The binder, an antibody Fv, covers a surface of helices and an adjoining extended loop on a phage tail assembly chaperone-like domain-containing protein from Pseudomonas. All structures and binding effects described here are computed, and none is measured.

Target: MNDVSIDVFPSLIPSKEGLELLEWSSIRVRRDQLLRETDHTQVQDCPLSDVQRTQAAAYRKLLRDVPQDVGDPFTVVWPEMPAFLQYSK

Starting Fv: VH: QVQLVQSGAEVKKPGSSVKVSCKASGYSLSEEYIHWVRQAPGQGLEWIGWILPFFGQTEYNEKFKGKATITADESTNTAYMELSSLRSEDTAVYYCARTEKGRRIAYWGQGTLVTVSS VL: DIQMTQSPSTLSASVGDRVTITCRSSQSLLSYYGNNYLEWYQQKPGKAPKLLIYKASNLQSGVPARFSGSGSGTEFTLTISSLQPDDFATYYCFQYYSLPYTFGQGTKVEVK

Here is the predicted structure of the unmutated complex.
Amino acid sequence: MNDVSIDVFPSLIPSKEGLELLEWSSIRVRRDQLLRETDHTQVQDCPLSDVQRTQAAAYRKLLRDVPQDVGDPFTVVWPEMPAFLQYSK
Amino acid sequence: QVQLVQSGAEVKKPGSSVKVSCKASGYSLSEEYIHWVRQAPGQGLEWIGWILPFFGQTEYNEKFKGKATITADESTNTAYMELSSLRSEDTAVYYCARTEKGRRIAYWGQGTLVTVSS
Amino acid sequence: DIQMTQSPSTLSASVGDRVTITCRSSQSLLSYYGNNYLEWYQQKPGKAPKLLIYKASNLQSGVPARFSGSGSGTEFTLTISSLQPDDFATYYCFQYYSLPYTFGQGTKVEVK
């Protein structure tokens, strides 16, 4: 029984676990967006060199692994999108 | 079998620089992290930083920013770490190490002793 | 920065002994998804570290089954069920939960 439970709404001061859940949700949204932005590299007639195809696949693998490979959601270092994907659109 | 082979021991004067190489064999460096770790004589292990070689992307322990520069050349399957403005306290064994699935650091080079003395 | 503190700093033991090494972190290494981002390494003089345990309790391929890891959150244990001559070495815990990654100061296991 906290003596401040009535004076402080739970939604105003989220728990550490609640903040982590929100951050993980944001991470998954960003991961999915970056995967969607690079889906075109996975079609067979995308005009990429063999090196570019390998880079795109490696980038996407790193993205898929972020939620399972990262411990602290507040210090995630996202893999940088290869330059050719940033400018090919 | 994955192997990391580092360049040989170096003896350097204060104020100079050194570049340690770390060549991978048995697989490409493409999607795994290469970490650099140091161990001063009689001391424990310290994490310096990592590189994603295929992307050139790095992260550093703040303690080593300005001291260490990590690079890679994916065409030769080699990572590098350069130490600048060497001082006697930079005397240590420097290791490169590679991750495998789940970012666990599973493969280590043999270490490179860098000795800084006047 | 997450501080990693090992105990004891030095441990004298005989072949056949059960050896326990403790590692404490200044912050929880337990992720929302239930993984502990802690590894255990063995290092012999003049050699590179060797990975023994990853994610606190998983035995690395090729590591003898007498090694085990346990614990969660801020307190972790490496256990050698029956010490062998090959096990006299220094042991390090390592956290990769949050940057910068940090090692414990090490525990030397030496002949009694």
């Amino acid at each position: 029984m906290n003596d401040v439970s009535i004076d402080v709404f739970p939604s105003l001061i989220p728990s550490k676990e609640g903040l982590e859940l929100l951050e993980w949700s944001s991470i998954r949204v960003r991961r999915d967006q970056l995967l969607r932005e690079t889906d075109h590299t996975q079609v067979q007639d995308c005009p990429l060199s063999d090196v570019q195809r390998t880079q795109a696949a490696a980038y996407r693998k790193l993205l898929r692994d972020v939620p399972q490979d990262v411990g602290d959601p507040f210090t995630v270092v996202w893999p940088e999108m290869p330059a050719f994907l940033q400018y090919s659109k | 079998q994955v192997q990391l082979v580092q360049s040989g021991a170096e003896v350097k004067k204060p104020g100079s620089s050194v570049k340690v190489s770390c060549k991978a064999s048995g697989y490409s460096l493409s999607e795994e992290y290469i970490h650099w770790v140091r161990q001063a004589p009689g001391q424990g292990l310290e994490w310096i930083g990592w590189i994603l070689p295929f992307f050139g992307q790095t992260e550093y322990n703040e303690k080593f920013k300005g001291k260490a520069t990590i690079t890679a050349d994916e065409s030769t399957n080699t990572a590098y770490m350069e130490l600048s403005s060497l001082r006697s306290e930079d005397t240590a064994v420097y290791y490169c190490a590679r991750t495998e699935k789940g970012r666990r650091i599973a493969y280590w080079g043999q270490g490179t002793l860098v000795t800084v003395s006047s | 920065d997450i501080q990693m503190t090992q105990s004891p700093s030095t441990l004298s033991a005989s072949v056949g002994d059960r050896v326990t090494i403790t590692c404490r972190s200044s912050q929880s290494l337990l992720s929302y998804y239930g993984n502990n981002y802690l590894e255990w390494y063995q290092q012999k003089p003049g050699k590179a570290p060797k990975l023994l345990i990853y994610k606190a309790s998983n035995l690395q391929s090729g590591v003898p089954a007498r090694f085990s890891g346990s614990g969660s959150g801020t307190e972790f244990t490496l256990t050698i069920s029956s010490l062998q001559p090959d096990d006299f070495a220094t042991y390090y815990c390592f956290q990769y939960y949050s940057l910068p990654y940090t090692f414990g100061q090490g525990t030397k296991v030496e002949v009694k």

Numbering runs sequentially along each chain. Binder residues are labelled VH or VL, and unlabelled residues are the target's. At the start, VH lies over the helix around Gln55 to Leu62 and the loop from Val77 to Pro82, while VL covers Leu21, Trp24 and the stretch from Gln68 to Thr75. Each mutant is built on, and compared with, the incumbent, the best design so far.

## Mutant 1: VL 37

VL p.Tyr37Phe removes the hydroxyl from a CDR-L1 ring that rests on Asp69, Val70 and Gly71 and hydrogen-bonds to the backbone of Gln68 and Val70. The substitution is predicted to stabilize the complex and is carried forward.

The ring keeps its contacts, while VL Tyr33 reaches Pro67 and VL Asn35 hydrogen-bonds to Gln68. The ring apparently matters more than the hydroxyl, whose loss may let its neighbours settle closer.

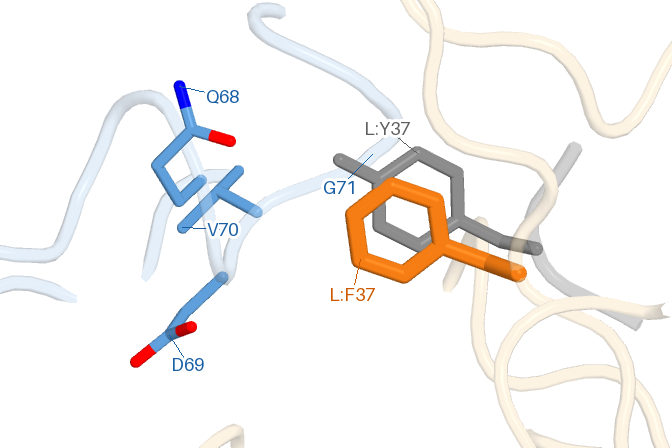
VL p.Tyr37Phe beside Gln68 to Gly71, with the old side chain gray, the new one orange and target residues blue. The close-ups each come from a single predicted structure, whose polar contacts are dashed; only those that persist from model to model count as bonds in the text.

## Mutant 2: VH 31, VL 33

VH p.Glu31Leu / VL p.Tyr33Asp replaces a glutamate lying against Lys61 and Leu62 and a ring against Trp24 and Pro67. The pair is predicted to impair binding, so the incumbent stays.

VH Leu31 touches Ala58 instead, and VL Asp33 only grazes Pro67 and Gln68. VH Phe54 loses its backbone hydrogen bond to Gln55. Uncovering Trp24 is a plausible cost, though neither substitution is isolated.

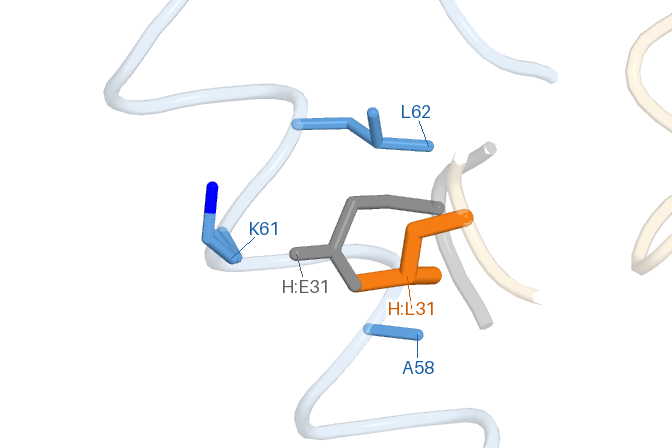
VH p.Glu31Leu with Ala58, Lys61 and Leu62.

## Mutant 3: VL 97 and 98

In CDR-L3, VL p.Tyr97Ser/p.Ser98Tyr swaps neighbours. The tyrosine lies on Gly71 and Asp72, with a backbone-to-backbone hydrogen bond to Asp72, to which the serine also bonds. The swap is predicted to destabilize the complex greatly and is dropped.

VL Ser97 keeps the backbone bond but loses the packing, and VL Tyr98 touches Asp72 without bonding. A ring moved one position along seems unable to cover Gly71.

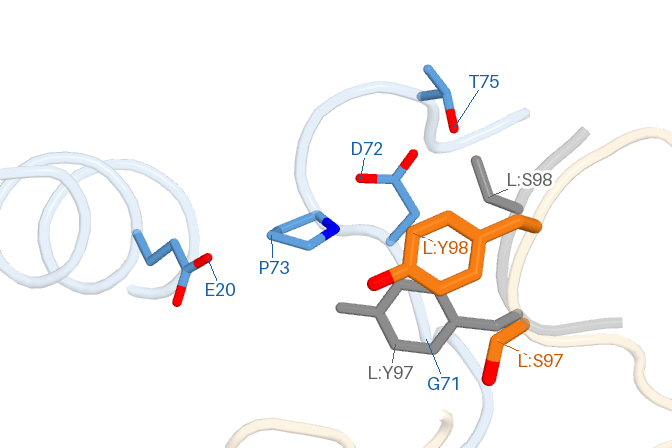
VL p.Tyr97Ser/p.Ser98Tyr with Glu20, Gly71, Asp72, Pro73 and Thr75.

## Mutant 4: VL 33 and 37

VL p.Tyr33Trp/p.Phe37Leu alters the ring on Trp24 and Pro67 and the ring on Asp69 to Gly71. Binding is predicted to be severely impaired, and neither substitution is kept.

VL Trp33 hydrogen-bonds to the Pro67 backbone but leaves Trp24, while VL Leu37 retains only Val70. Branched leucine probably covers this stretch less well than a flat ring, although the lost Trp24 contact may matter too.

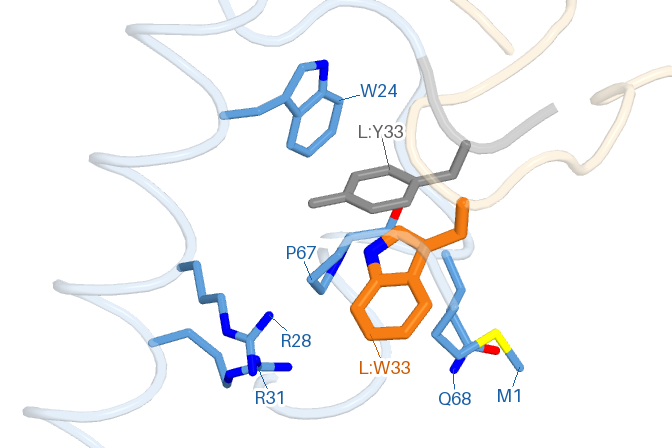
VL p.Tyr33Trp with Trp24, Arg28, Arg31, Pro67 and Gln68.

## Mutant 5: VH 102, VL 98

VH p.Gly102Tyr / VL p.Ser98Lys enlarges a glycine that just brushes Asp69 and the serine bonded to Asp72. Predicted binding is essentially unchanged, and the incumbent stands.

VH Tyr102 makes little more contact than glycine. VL Lys98 touches Asp72 without a hydrogen bond or salt bridge, and VL Tyr33 gains a hydrogen bond to Arg28. The serine's bond looks dispensable, unless other effects offset its loss.

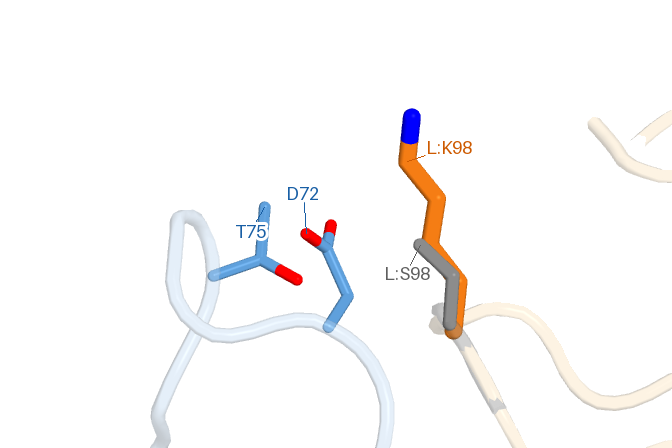
VL p.Ser98Lys with Asp72 and Thr75.

## Mutant 6: VH 31 and 54

VH p.Glu31Leu/p.Phe54Ile changes the glutamate on Lys61 and Leu62 and a CDR-H2 ring that touches Thr54 and Gln55, its backbone bonded to Gln55. The complex is predicted to be about as stable as before, so neither is adopted.

VH Leu31 meets Ala58 and Lys61, while VH Ile54 keeps only Gln55, without the bond. This helix seems to accept aliphatic side chains, which hints that the VL substitution is the costlier one in mutant 2.

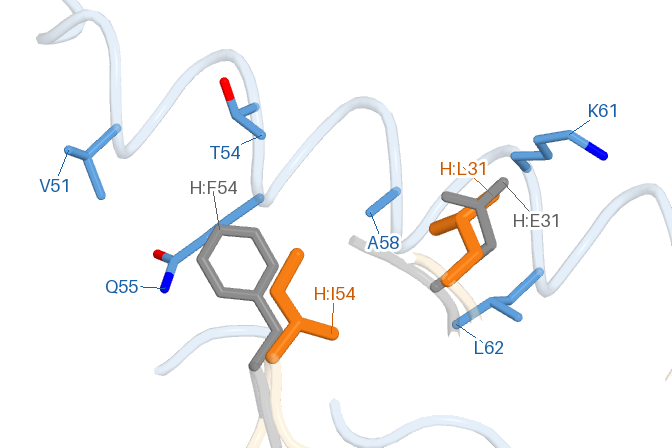
VH p.Glu31Leu/p.Phe54Ile with Thr54, Gln55, Ala58, Lys61 and Leu62.

## Mutant 7: VL 37 and 98

VL p.Phe37Trp/p.Ser98Lys widens the ring on Asp69 to Gly71 and replaces the serine bonded to Asp72. Together they are predicted to destabilize the complex, and the incumbent remains.

VL Lys98 still touches Asp72. VL Trp37 extends to Gln68, which loses its hydrogen bonds with VL Asn35 and VL Lys55. Since the lysine appears tolerated in mutant 5, crowding by the indole is the likelier cause.

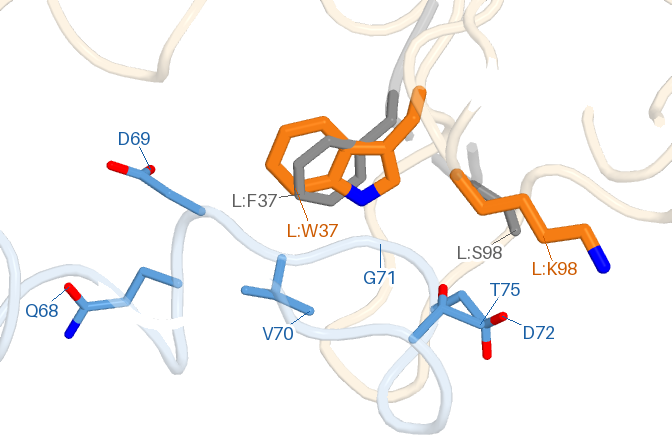
VL p.Phe37Trp/p.Ser98Lys with Gln68 to Asp72 and Thr75.

## Mutant 8: VH 54 and 55

VH p.Phe54Met/p.Phe55Val replaces adjacent rings, the first on Thr54 and Gln55, the second spanning Gln55, Ala58, Tyr59, Leu62 and Pro82. This mutant is predicted to improve binding and becomes the incumbent.

VH Met54 takes over Ala58 and Tyr59 while still touching Gln55, and VH Val55 sits against Glu80 and Pro82. Framework VH Glu74 gains a hydrogen bond to Gln55, and VL Tyr33 one to Arg28. The smaller valine may make room for flexible methionine along the helix, but the credit belongs to the pair.

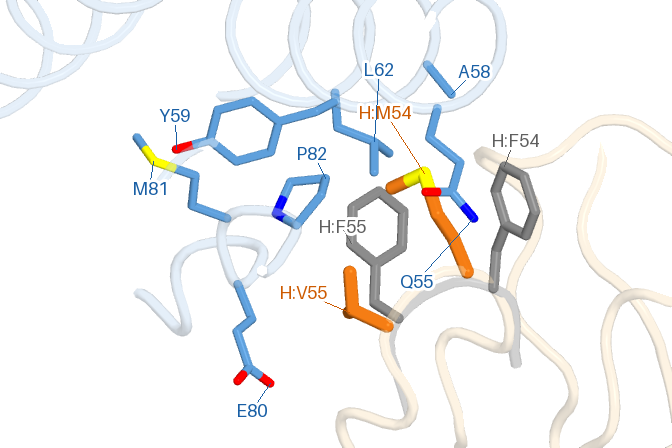
VH p.Phe54Met/p.Phe55Val with Gln55, Ala58, Tyr59, Leu62, Glu80 and Pro82.

## Mutant 9: VH 103, VL 97

VH p.Arg103Trp / VL p.Tyr97Arg changes the arginine against Asp69 and the tyrosine on Gly71 and Asp72. The prediction is a strongly destabilized complex, and both are discarded.

The mutant cannot be placed reliably on the target, so its contacts offer no explanation. Losing the positive charge beside Asp69, the ring over Gly71, or both could be responsible.

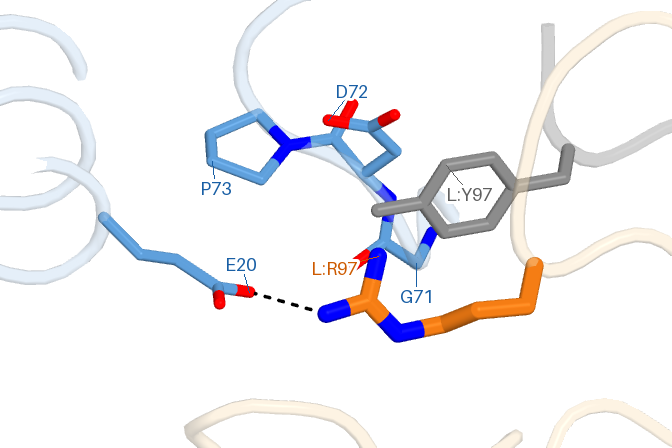
VL p.Tyr97Arg with Glu20, Gly71, Asp72 and Pro73.

## Mutant 10: VH 55

VH p.Val55Asp puts a carboxylate where valine touches Glu80 and Pro82. This alone is predicted to impair binding sharply, so valine stays.

VH Asp55 hydrogen-bonds to the Glu80 backbone but sits near that residue's negative charge and leaves Pro82. VH Glu31 and VH Met54 also lose helix contacts. Repulsion and lost nonpolar packing probably outweigh the new bond.

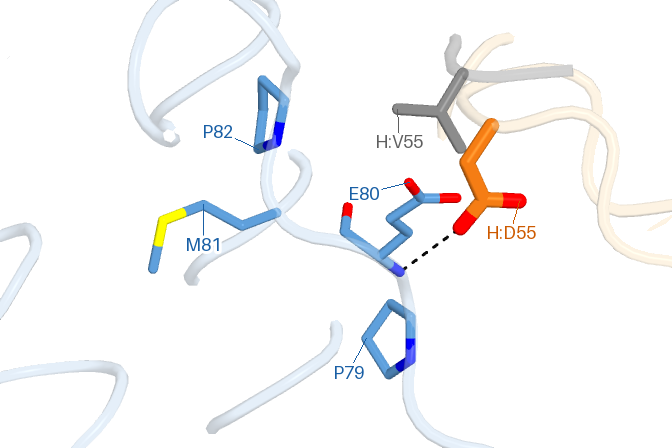
VH p.Val55Asp with Pro79 to Pro82.

## Mutant 11: VH 101, VL 96

VH p.Lys101Glu / VL p.Tyr96Arg alters residues with no lasting target contact. No real change in binding is predicted, and the incumbent is retained.

VH Glu101 forms a salt bridge with Lys61 but approaches the like-charged Asp65, and VL Arg96 bonds to the Asp69 backbone. Repulsion and the cost of shedding water may cancel these gains.

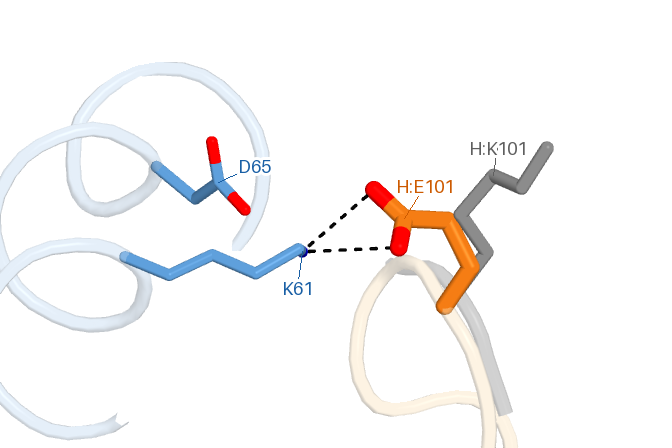
VH p.Lys101Glu with Lys61 and Asp65.

## Mutant 12: VH 99

VH p.Thr99Ala trims a CDR-H3 residue that makes no persistent contact with the target. It is predicted to destabilize the complex and is not kept.

Alanine makes no steady contact either, yet VH Glu31 loses Lys61 and Leu62. The effect looks indirect, perhaps because threonine supports the shape of the binding loops.

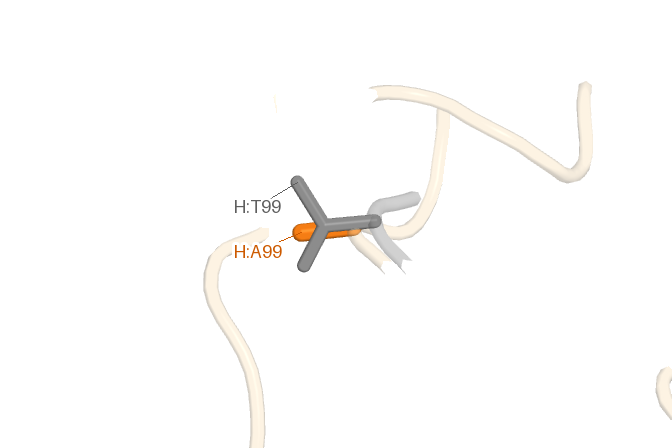
VH p.Thr99Ala, with no target residue near enough to draw.

## Mutant 13: VH 103, VL 31

VH p.Arg103Lys / VL p.Ser31Gln exchanges the basic residue on Asp69 and lengthens a serine that only skims Val70 and Gly71. Binding is predicted to improve, and both pass into the incumbent.

VH Lys103 stays against Asp69. VL Gln31 now lies on Trp24 and Gly71 and hydrogen-bonds to the backbone of Pro67 and Val70. Its length and amide seem suited to bridging helix and loop, though its share of the gain is not isolated.

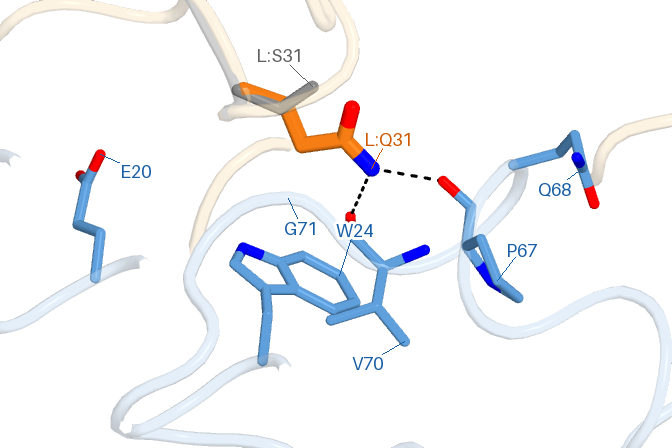
VL p.Ser31Gln with Glu20, Trp24, Pro67, Gln68, Val70 and Gly71.

## Mutant 14: VH 102, VL 97

VH p.Gly102Lys / VL p.Tyr97Gln replaces the glycine at the edge of Asp69 and the ring on Gly71 and Asp72. The pair is predicted to impair binding drastically and is set aside.

No dependable bound arrangement emerges. Every mutant lacking VL Tyr97 fares much worse, which points to that ring, although each carries another substitution.

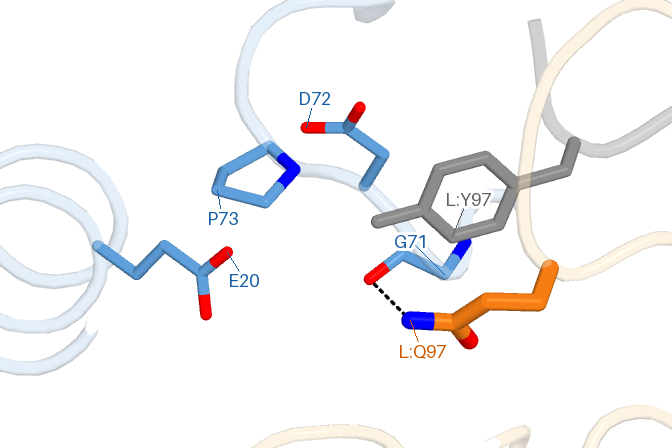
VL p.Tyr97Gln with Glu20, Gly71, Asp72 and Pro73.

## Mutant 15: VH 30, VL 31

VH p.Ser30Gly / VL p.Gln31Leu changes a serine in faint contact with Thr54 and Ala58 and the glutamine bonded to the Pro67 and Val70 backbone. The complex is predicted to be heavily destabilized, leaving the incumbent in place.

The binding mode is too uncertain to read contacts from. Leucine could bury backbone groups that it cannot bond to, and glycine could loosen CDR-H1.

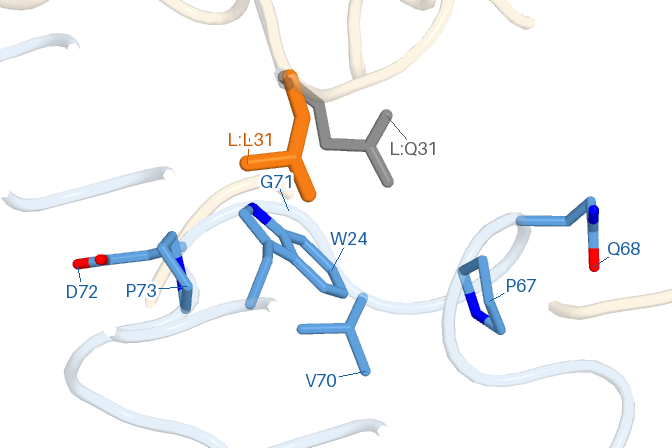
VL p.Gln31Leu, laid onto the earlier design's pose, with Trp24, Pro67, Gln68 and Val70 to Pro73.

## Mutant 16: VH 55, VL 32

VH p.Val55His / VL p.Tyr32Trp enlarges the valine on Glu80 and Pro82 and the ring on Leu21 and Trp24. Predicted binding is greatly impaired, and neither is carried forward.

VH His55 keeps its partners and bonds to the Glu80 backbone, VL Trp32 extends to Glu17 and Glu20, and VH Glu74 loses its bond to Gln55. These mostly added contacts do not explain so large a drop.

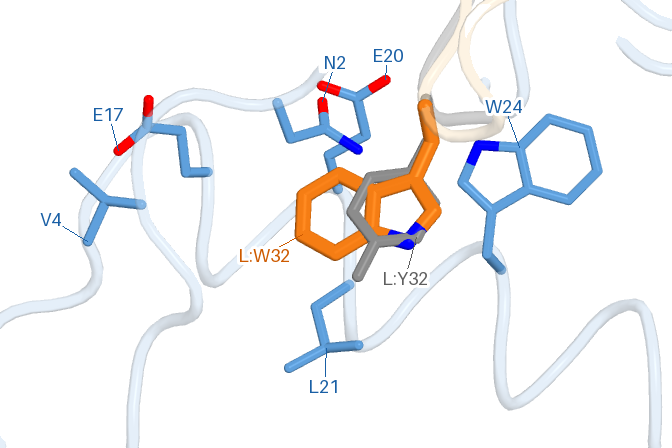
VL p.Tyr32Trp with Glu17, Glu20, Leu21 and Trp24.

## The final design

Mutant 13 is the best overall, carrying VH p.Phe54Met/p.Phe55Val/p.Arg103Lys and VL p.Ser31Gln/p.Tyr37Phe. It is predicted to bind far better than the start, with a confidently modelled interface.

Final Fv: VH: QVQLVQSGAEVKKPGSSVKVSCKASGYSLSEEYIHWVRQAPGQGLEWIGWILPMVGQTEYNEKFKGKATITADESTNTAYMELSSLRSEDTAVYYCARTEKGKRIAYWGQGTLVTVSS VL: DIQMTQSPSTLSASVGDRVTITCRSSQSLLQYYGNNFLEWYQQKPGKAPKLLIYKASNLQSGVPARFSGSGSGTEFTLTISSLQPDDFATYYCFQYYSLPYTFGQGTKVEVK

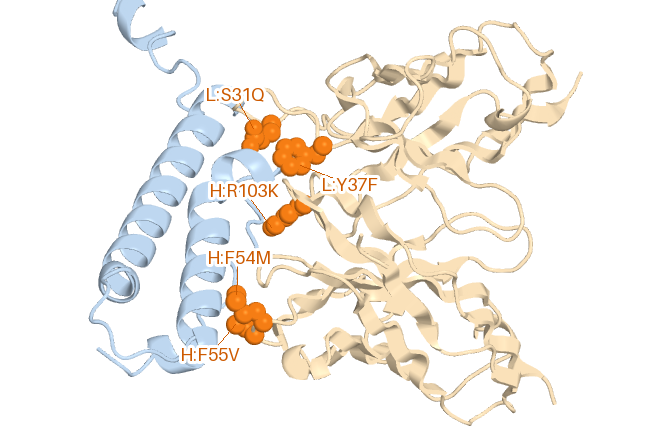
The final complex, with the target pale blue, the binder pale orange and side chains that differ from the start as orange spheres.

## What this target wants

Along Pro67 to Asp72, the predictions favor flat rings and well-placed backbone hydrogen bonds: phenylalanine at VL 37, tyrosine at VL 97, and glutamine at VL 31 reaching across to Trp24. They also favor keeping the tyrosines at VL 32 and 33 around Trp24, and a basic residue at VH 103 beside Asp69.

On the VH side, they favor methionine at 54 along Gln55, Ala58 and Tyr59, paired with small, nonpolar valine at 55 against Pro82, and threonine at 99 away from the contact surface. VH Trp50, Leu52 and Gln57 hold Val77, Leu62 and Trp78 to Glu80, respectively, but are untested.

The predictions argue most directly against negative charge at VH 55, near Glu80. From paired substitutions only, they also discourage removing the VL 97 ring, putting leucine at VL 31 or 37, and enlarging the CDR-L1 rings to tryptophan. An added hydrogen bond or salt bridge is no guarantee of better predicted binding.